# Substitutions in a minibinder designed against a RelE/ParE family toxin

The target was a type II toxin-antitoxin system toxin of the RelE/ParE family, from Actinomycetes: MALFTIEVEPEVRDWLRTLPPREFGVVDVHVGNLAEQSHLLRMPLARPLREGVQELRFTLPPRQVRITYYFAGDTRIVLLTTFCKTRQNERDQVNRAIEVKRICEQSHQPAAHDFSRKG

The starting design was a minibinder of 91 residues: MITLADVLEKMSPKVREAALKALAKVKEEHPDYEKVTAIVYTGEDFGDPDDVIEAWYFPEINVAIWGLREDGHLYYIVQIGPEEQVDIDAN

Backbone model:
Amino acid sequence: MALFTIEVEPEVRDWLRTLPPREFGVVDVHVGNLAEQSHLLRMPLARPLREGVQELRFTLPPRQVRITYYFAGDTRIVLLTTFCKTRQNERDQVNRAIEVKRICEQSHQPAAHDFSRKG
Amino acid sequence: MITLADVLEKMSPKVREAALKALAKVKEEHPDYEKVTAIVYTGEDFGDPDDVIEAWYFPEINVAIWGLREDGHLYYIVQIGPEEQVDIDAN
Repeated sequence: MALFTIEVEPEVRDWLRTLPPREFGVVDVHVGNLAEQSHLLRMPLARPLREGVQELRFTLPPRQVRITYYFAGDTRIVLLTTFCKTRQNERDQVNRAIEVKRICEQSHQPAAHDFSRKG
Repeated sequence: MITLADVLEKMSPKVREAALKALAKVKEEHPDYEKVTAIVYTGEDFGDPDDVIEAWYFPEINVAIWGLREDGHLYYIVQIGPEEQVDIDAN
């Protein structure tokens, strides 16, 4: 049973639209599991970053995918950014996700995009 | 067997004080919280040995404590349920 509604920022929405159906299916499983989370941590599939931003972690071979997110209140998870993990870009990716979260929190418009994709 | 008391004892006094403050509501709800035991994770468990030093998950109180490194800077994150976290600078 889903405990959280998943909302997506434009970066993640656009990225999802680029995925072939098989890869979208993998992402859908991971995001669905996140939405059903009633307890802390799907280790090692998620970890916290900084300032309330967390990252969902999985592979779309050969890519090590990260999707950053935060909990917006008690019932919503907002997917903020996505990137492929490299050794060179972790701090910049964390800072970028924090900035997107900050902008998202200041907006009176909800993250308008639902996590769904019609077959 | 690693308890919450053991994890807090690993922290410097400054970091431990911040962690105790973060856990104040948890202590009110779980007065014996220092005796709860952790499931221990290493950086290898996350495929991130450079970034995750060690993490301790306490399912009985729905808390996790993360020992982390970012660009040479050490810090902890105390998570209280999936929604709440407190970042603690360990430098």

The site lay mainly on the target's strands and adjoining loops. Target residues L40, M43, P44, P48 and F71 offered nonpolar surface, while R47, R50, R57, K85 and the helical R91 supplied positive charge. The binder met this face with its own sheet and loops, using a mixture of aromatic, aliphatic and acidic side chains. All structures and binding effects described here were computed rather than measured, and the predictions may be mistaken.

## 1. P to D at position 82

The binder's P82 sat in a loop, resting against target H39 and F71 while its backbone hydrogen-bonded to target Q54. With aspartate there, predicted binding was essentially unchanged, and the starting design remained the running best.

D82 lay against target F4, S38 and H39 and hydrogen-bonded to the H39 backbone. The binder's Q79 also gained a hydrogen bond to target H39, and its Q85 one to target Q54. The new polar contacts probably made up for those the proline had provided.

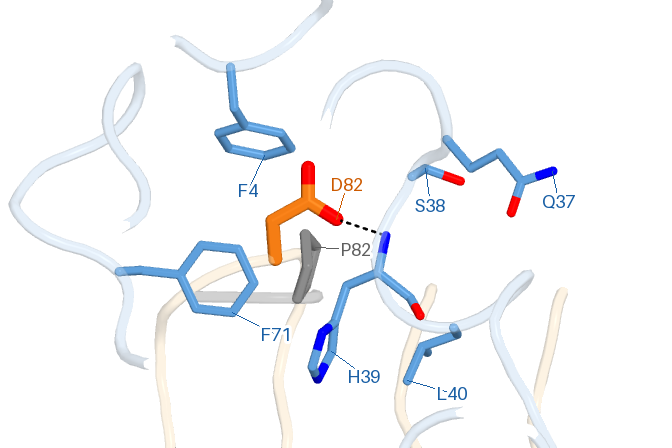
P to D at binder position 82 beside target F4, S38, H39 and F71, with the old side chain in gray, the new one in orange and target residues in blue. Here and below, any dashes link polar atoms that lie close in one sampled model; the text counts only contacts that most of the models share.

## 2. Q to L at position 85

On the binder's fifth strand, Q85 touched target G52. The binder bearing leucine here was predicted to engage the target more tightly, and it became the running best.

L85 kept G52 and reached target P48 and Q54 as well. A branched hydrocarbon suits a proline ring and a glycine, and is cheaper to strip of water than an amide. That improved packing apparently outweighed the loss of a salt bridge between binder D51 and target K85.

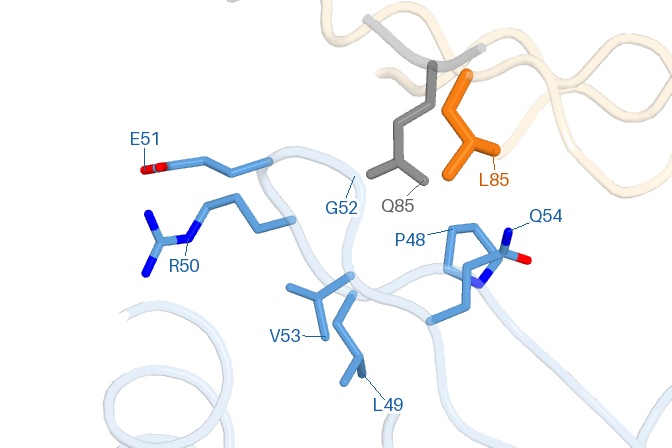
Q to L at binder position 85, with target P48, G52 and Q54.

## 3. E to L at position 34 and L to Q at position 85

The binder's loop residue E34 had no steady target contact, while L85 covered target P48, G52 and Q54. These substitutions yielded a binder expected to grip far less firmly than the running best, and both were discarded.

Q85 still touched G52 and hydrogen-bonded to the target's L49 backbone, but gave up P48 and Q54. The direction agreed with design 2, which had isolated the leucine's advantage. L34 made no steady contact either, though it may have added to the loss indirectly.

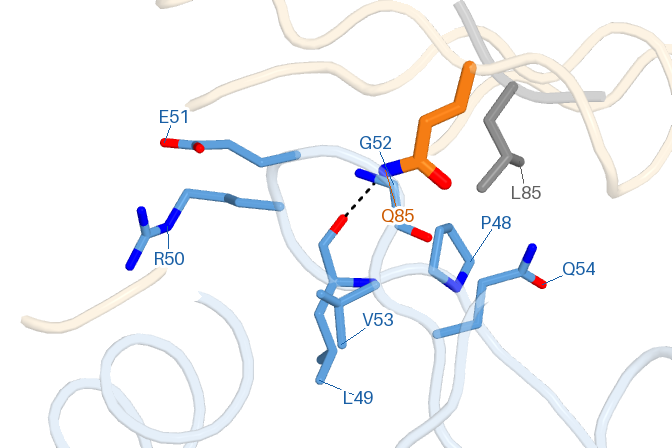
L to Q at binder position 85, with target P48, L49, G52 and Q54.

## 4. V to I at position 52 and E to S at position 83

Both positions lay in binder loops, with V52 against target R47 and E83 against target F71. Here the substitutions raised predicted binding, and both were carried forward in a new running best.

I52 and S83 kept the same partners, so the contacts alone did not explain the gain. Isoleucine might cover more of the arginine's aliphatic stem, and serine would avoid placing a charge beside an aromatic ring. Neither was tried alone, so the credit belonged to the pair.

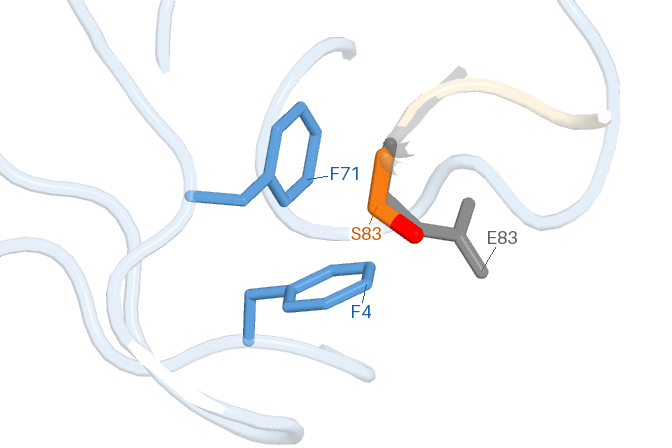
E to S at binder position 83, with target F4 and F71.

## 5. K to R at position 10 and N to D at position 62

K10, in the binder's first helix, had no steady target contact. N62, on its third strand, touched target H39 and hydrogen-bonded to the backbone of target S38 and L40. The predicted change in binding was negligible, and the running best stood.

R10 likewise found no partner. D62 gave up the asparagine's contacts and formed a salt bridge with target R42. A carboxylate cannot donate hydrogen bonds as an amide does, but the charge pair plausibly compensated.

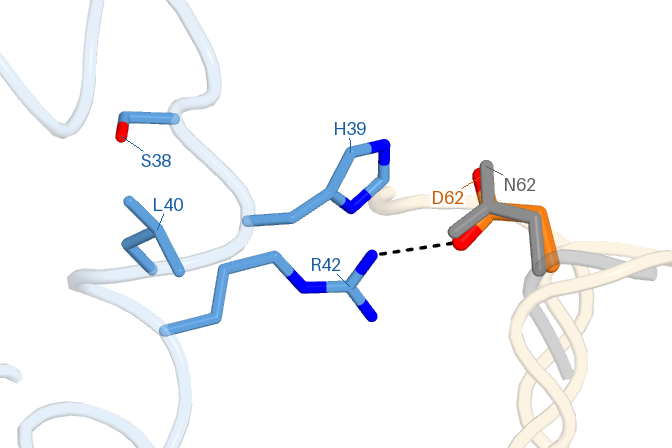
N to D at binder position 62, with target S38, H39, L40 and R42.

## 6. E to D at position 9

E9, also in the binder's first helix, made no lasting contact with the target. The binder bearing aspartate was predicted to engage about as tightly as the running best, which was retained.

D9 stayed clear of the target too. Shortening a side chain outside the interface while keeping its charge presumably altered little that mattered.

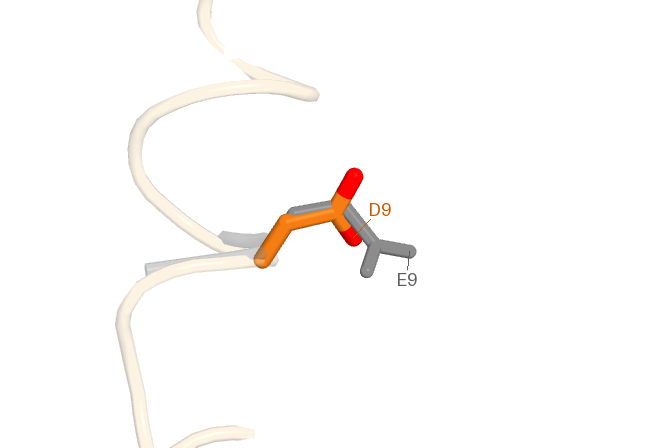
E to D at binder position 9, with no target residue near enough to be drawn.

## 7. F to Y at position 46 and I to Y at position 52

The binder's loop residue F46 nestled among target M43, P44, R47 and R57, with a backbone hydrogen bond to R57, and I52 leaned on target R47. The tyrosines yielded a binder with a weaker predicted grip, and neither was kept.

Y46 lost R47 but held the other contacts, and Y52 still touched R47. Nearby, binder D48 lost its salt bridge to target R57. The larger side chains may have crowded the acidic loop, though their separate effects were unresolved.

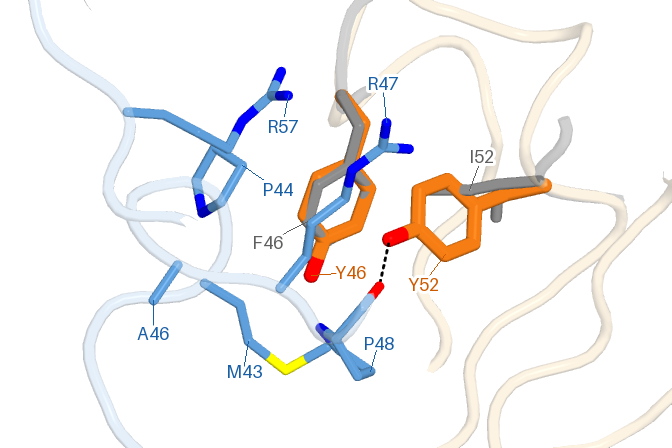
F to Y at binder position 46 and I to Y at position 52, with target M43, P44, R47 and R57.

## 8. I to Q at position 52 and P to I at position 82

In the running best, I52 lay on target R47, and P82 fitted against target Q37, S38, H39 and F71, with its backbone bonded to target Q54. Here the substitutions lowered predicted binding sharply, and both were dropped.

Q52 had no steady contact, and binder D48 lost its salt bridge to R47. I82 touched target F4, Q37, H39 and F71, but neither it nor binder Q79 hydrogen-bonded to Q54. Since design 1 had tolerated replacing the proline, the likelier causes were the loss of hydrophobic packing at position 52, a poor fit specific to I82, or both.

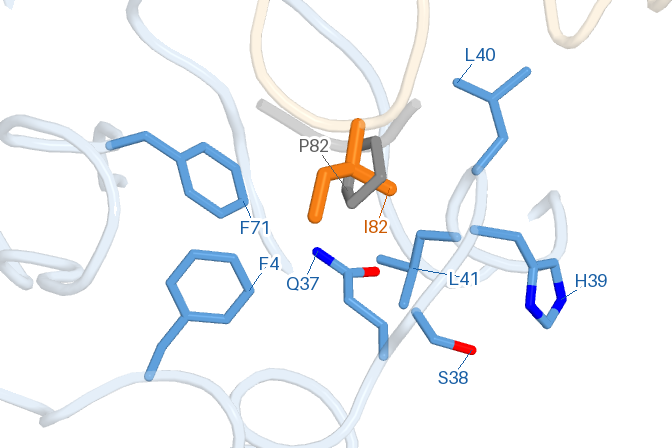
P to I at binder position 82, with target F4, Q37, H39 and F71.

## 9. F to W at position 46 and D to K at position 87

F46 occupied the patch formed by target M43, P44, R47 and R57, while D87, on the binder's fifth strand, hydrogen-bonded to the backbone of target E51. The computed effect was a decrease in binding, so the running best was unchanged.

W46 exchanged R47 for target A46, K87 found no steady partner, and binder Y75 slipped off target R50. As in design 7, a larger ring at position 46 no longer touched R47. Lysine also could not accept the hydrogen bond that aspartate had, so either substitution might have been responsible.

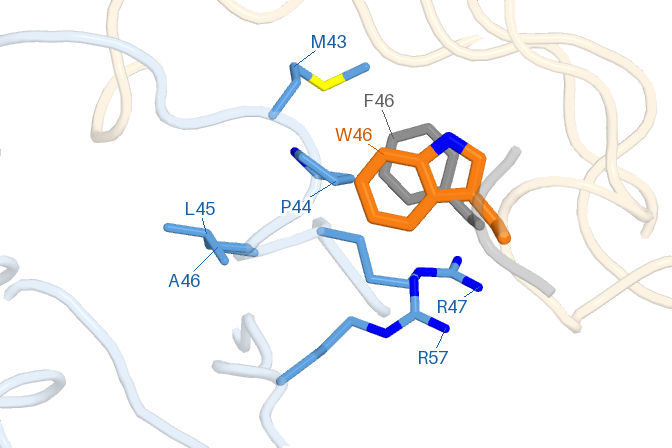
F to W at binder position 46, with target M43, P44, A46, R47 and R57.

## 10. Y to R at position 41 and E to M at position 70

Y41, on the binder's first strand, touched target M43, and E70, on its third, formed a salt bridge with target R50. The binder bearing both substitutions was expected to engage about as tightly as the running best, and did not replace it.

R41 still lay against M43, while M70 made nonpolar contact with target R50 and V94. Packing may have stood in for the salt bridge, although opposing effects at the two positions could also have cancelled.

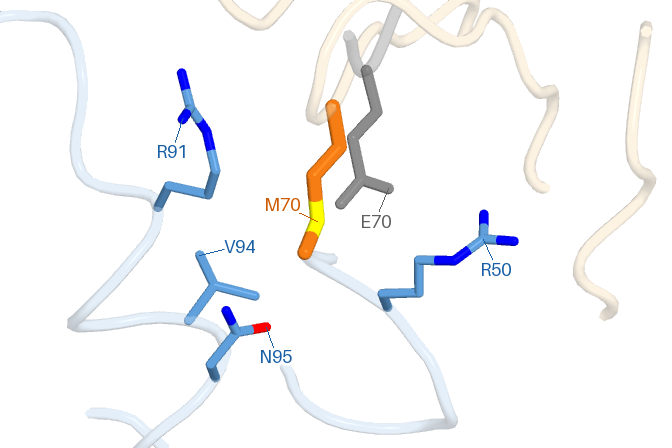
E to M at binder position 70, with target R50, R91 and V94.

## 11. N to T at position 62 and I to L at position 77

N62 touched target H39 and bonded to the backbone of target S38 and L40. I77, on the binder's fourth strand, rested on target P48. The substitutions yielded a binder predicted to grip less firmly, and they were set aside.

T62 touched only target L41. L77 kept P48, but binder Q79 lost its hydrogen bond to target Q54. Unlike D62 in design 5, threonine offered no salt bridge in return for the lost backbone bonds. That was one plausible cause, and the altered branching at position 77 was another.

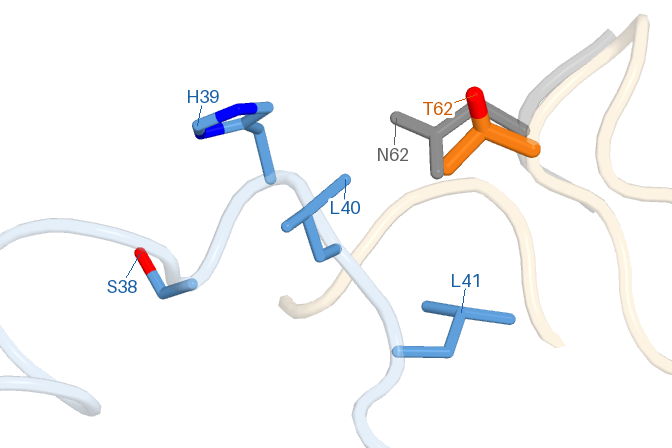
N to T at binder position 62, with target S38, H39, L40 and L41.

## 12. L to Y at position 68

L68, on the binder's third strand, only grazed target R47 and L49. Here tyrosine lowered predicted binding, and leucine was retained.

Y68 brushed the same residues and target R50 without settling against them. Meanwhile, binder D48 lost its salt bridge to R47 and binder Y75 lost its packing on R50. The ring seemed to disturb its neighbours while contributing little itself.

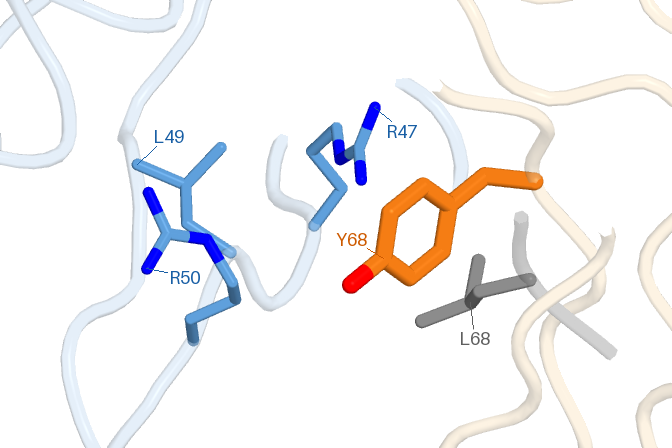
L to Y at binder position 68, with target R47, L49 and R50.

## 13. E to K at position 84

E84, on the binder's fifth strand, had no steady target partner. No appreciable change in binding was predicted with lysine, and the running best stayed in place.

K84 had no partner either. Neighbouring side chains in a strand point to opposite faces, so with binder L85 facing the target, this one probably pointed away, where a charge reversal mattered little.

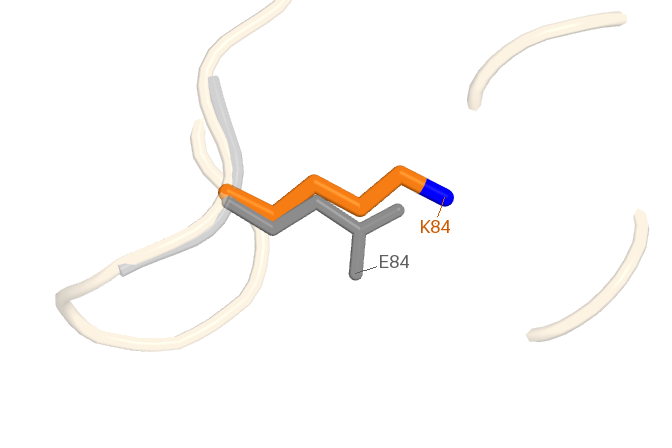
E to K at binder position 84, with no target residue within drawing range.

## 14. Y to R at position 57 and L to Y at position 68

Y57, on the binder's second strand, covered target L40 and M43, while L68 lay lightly against target R47 and L49. The binder bearing both substitutions was predicted to engage far less tightly than the running best, and it was discarded.

Binder R57 kept M43 and hydrogen-bonded to the target's L41 backbone, but left L40. Y68 pressed on target R50, and binder D48 lost its salt bridges to target R47 and R57. The drop exceeded that for Y68 alone in design 12, suggesting an added cost from putting a charged side chain on a hydrophobic patch.

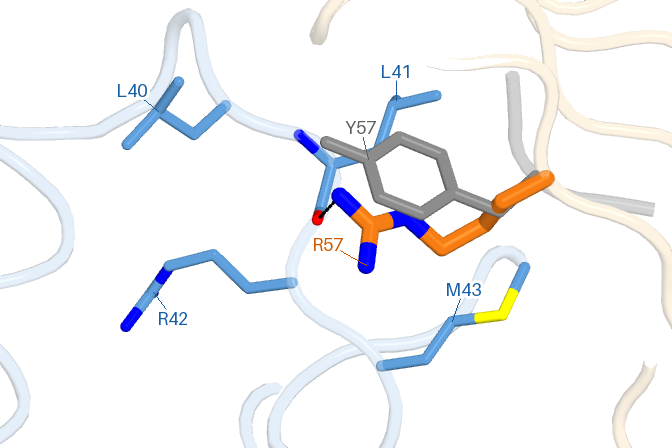
Y to R at binder position 57, with target L40, L41, R42 and M43.

## 15. Y to F at position 75 and I to R at position 77

On the binder's fourth strand, Y75 lay on target R50 and hydrogen-bonded to the target's L49 backbone, while I77 touched target P48. These substitutions yielded a binder with a looser predicted grip, and neither was carried forward.

F75, lacking the hydroxyl, had no steady contact. R77 took over the bond to L49 but left P48, and the links from binder D48 to target R57 and from binder Q79 to target Q54 disappeared. Restoring the L49 bond and gaining backbone bonds elsewhere apparently did not repay these losses.

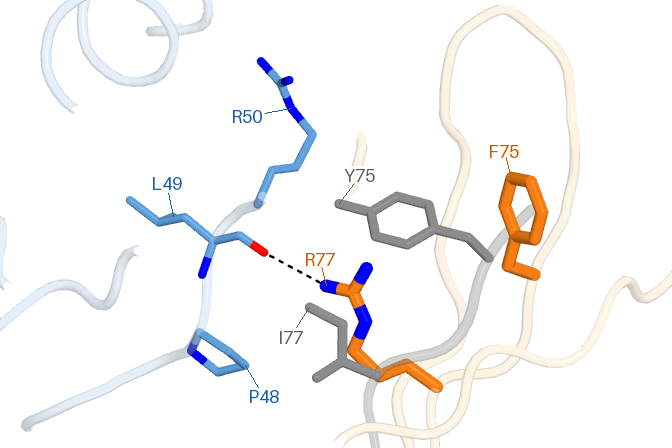
I to R at binder position 77 and Y to F at position 75, with target P48, L49 and R50.

## 16. E to K at position 60 and G to K at position 67

Neither the binder's loop residue E60 nor G67, on its third strand, made steady contact with the target. Here the lysines raised predicted binding, and both entered the new running best.

Neither lysine made a steady contact, and the only addition was binder P82 touching target L40, which hardly explained the gain. Replacing a glycine may have steadied the strand, or the lysines may have eased repulsion within the acidic binder, but the two substitutions were not separated.

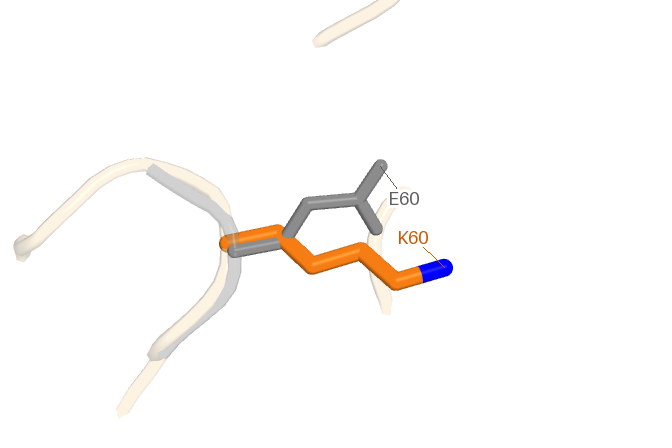
E to K at binder position 60, with no target residue close enough to appear.

## 17. Y to I at position 75 and Q to L at position 79

Y75 rested on target R50 and bonded to the target's L49 backbone. Further along the same binder strand, Q79 touched target L40 and hydrogen-bonded to target Q54. The predicted change was a large decrease in binding, and the running best was kept.

The complex could not be modelled with confidence, so no new contacts could be assigned. Neither isoleucine nor leucine has a side chain able to hydrogen-bond, and removing both polar anchors may have left the strand poorly positioned.

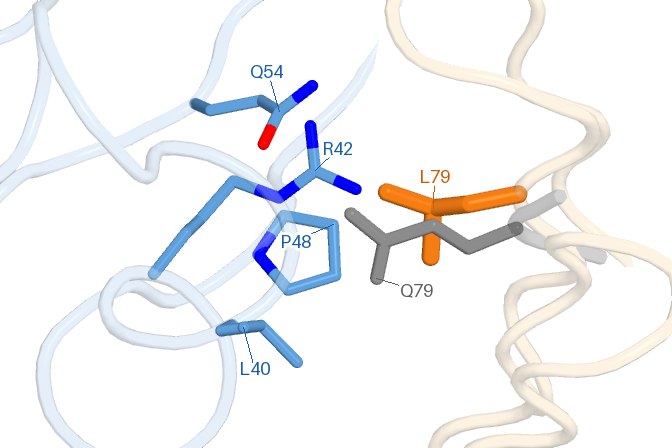
Q to L at binder position 79, with target L40, R42, P48 and Q54.

## The final design and what the target wants

The best design overall was design 16: MITLADVLEKMSPKVREAALKALAKVKEEHPDYEKVTAIVYTGEDFGDPDDIIEAWYFPKINVAIWKLREDGHLYYIVQIGPSELVDIDAN

It carried V to I at position 52, E to K at position 60, G to K at position 67, E to S at position 83 and Q to L at position 85. It was predicted to bind far better than the starting design, with a confidently modelled interface.

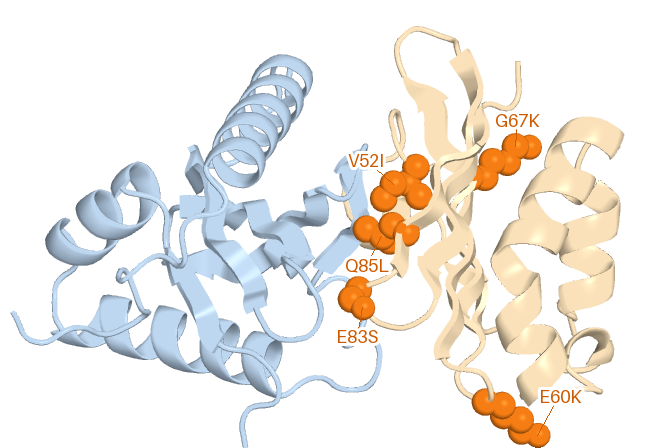
The whole final complex, with the target in pale blue, the binder in pale orange and the side chains that differ from the start as orange spheres.

The predictions favored closely fitted nonpolar side chains along the target's M43 to P48 stretch: binder F46 and Y57 on M43, I52 on R47, and W66, I77 and L85 on P48. Leucine at position 85 was the clearest single improvement, whereas W66 was never varied. Binder P82 and S83 covered target F71.

Around this packing, the models favored polar groups with specific partners: binder N62 and Y75 bonding to the target backbone, D87 to the backbone of target E51, and Q79 to target Q54. Binder D48 paired with target R47, R57 and K85, and binder D71 with target R91, though neither acid was tested directly. Positions 9, 10, 41, 62, 70, 82 and 84 each tolerated an alternative, while S83 and the lysines at 60 and 67 appeared in improved pairs without a clear mechanism.

The predictions argued against tyrosine at position 68 and, less certainly because the substitutions came in pairs, against larger rings at 46, tyrosine or glutamine at 52, arginine at 57 or 77, lysine at 87, and removing the hydrogen-bonding groups at 75 and 79. Designs that broke binder D48's salt bridges to the target's arginines, or binder Q79's bond to target Q54, were consistently predicted to bind less well, so those were the contacts to preserve while refining the packing.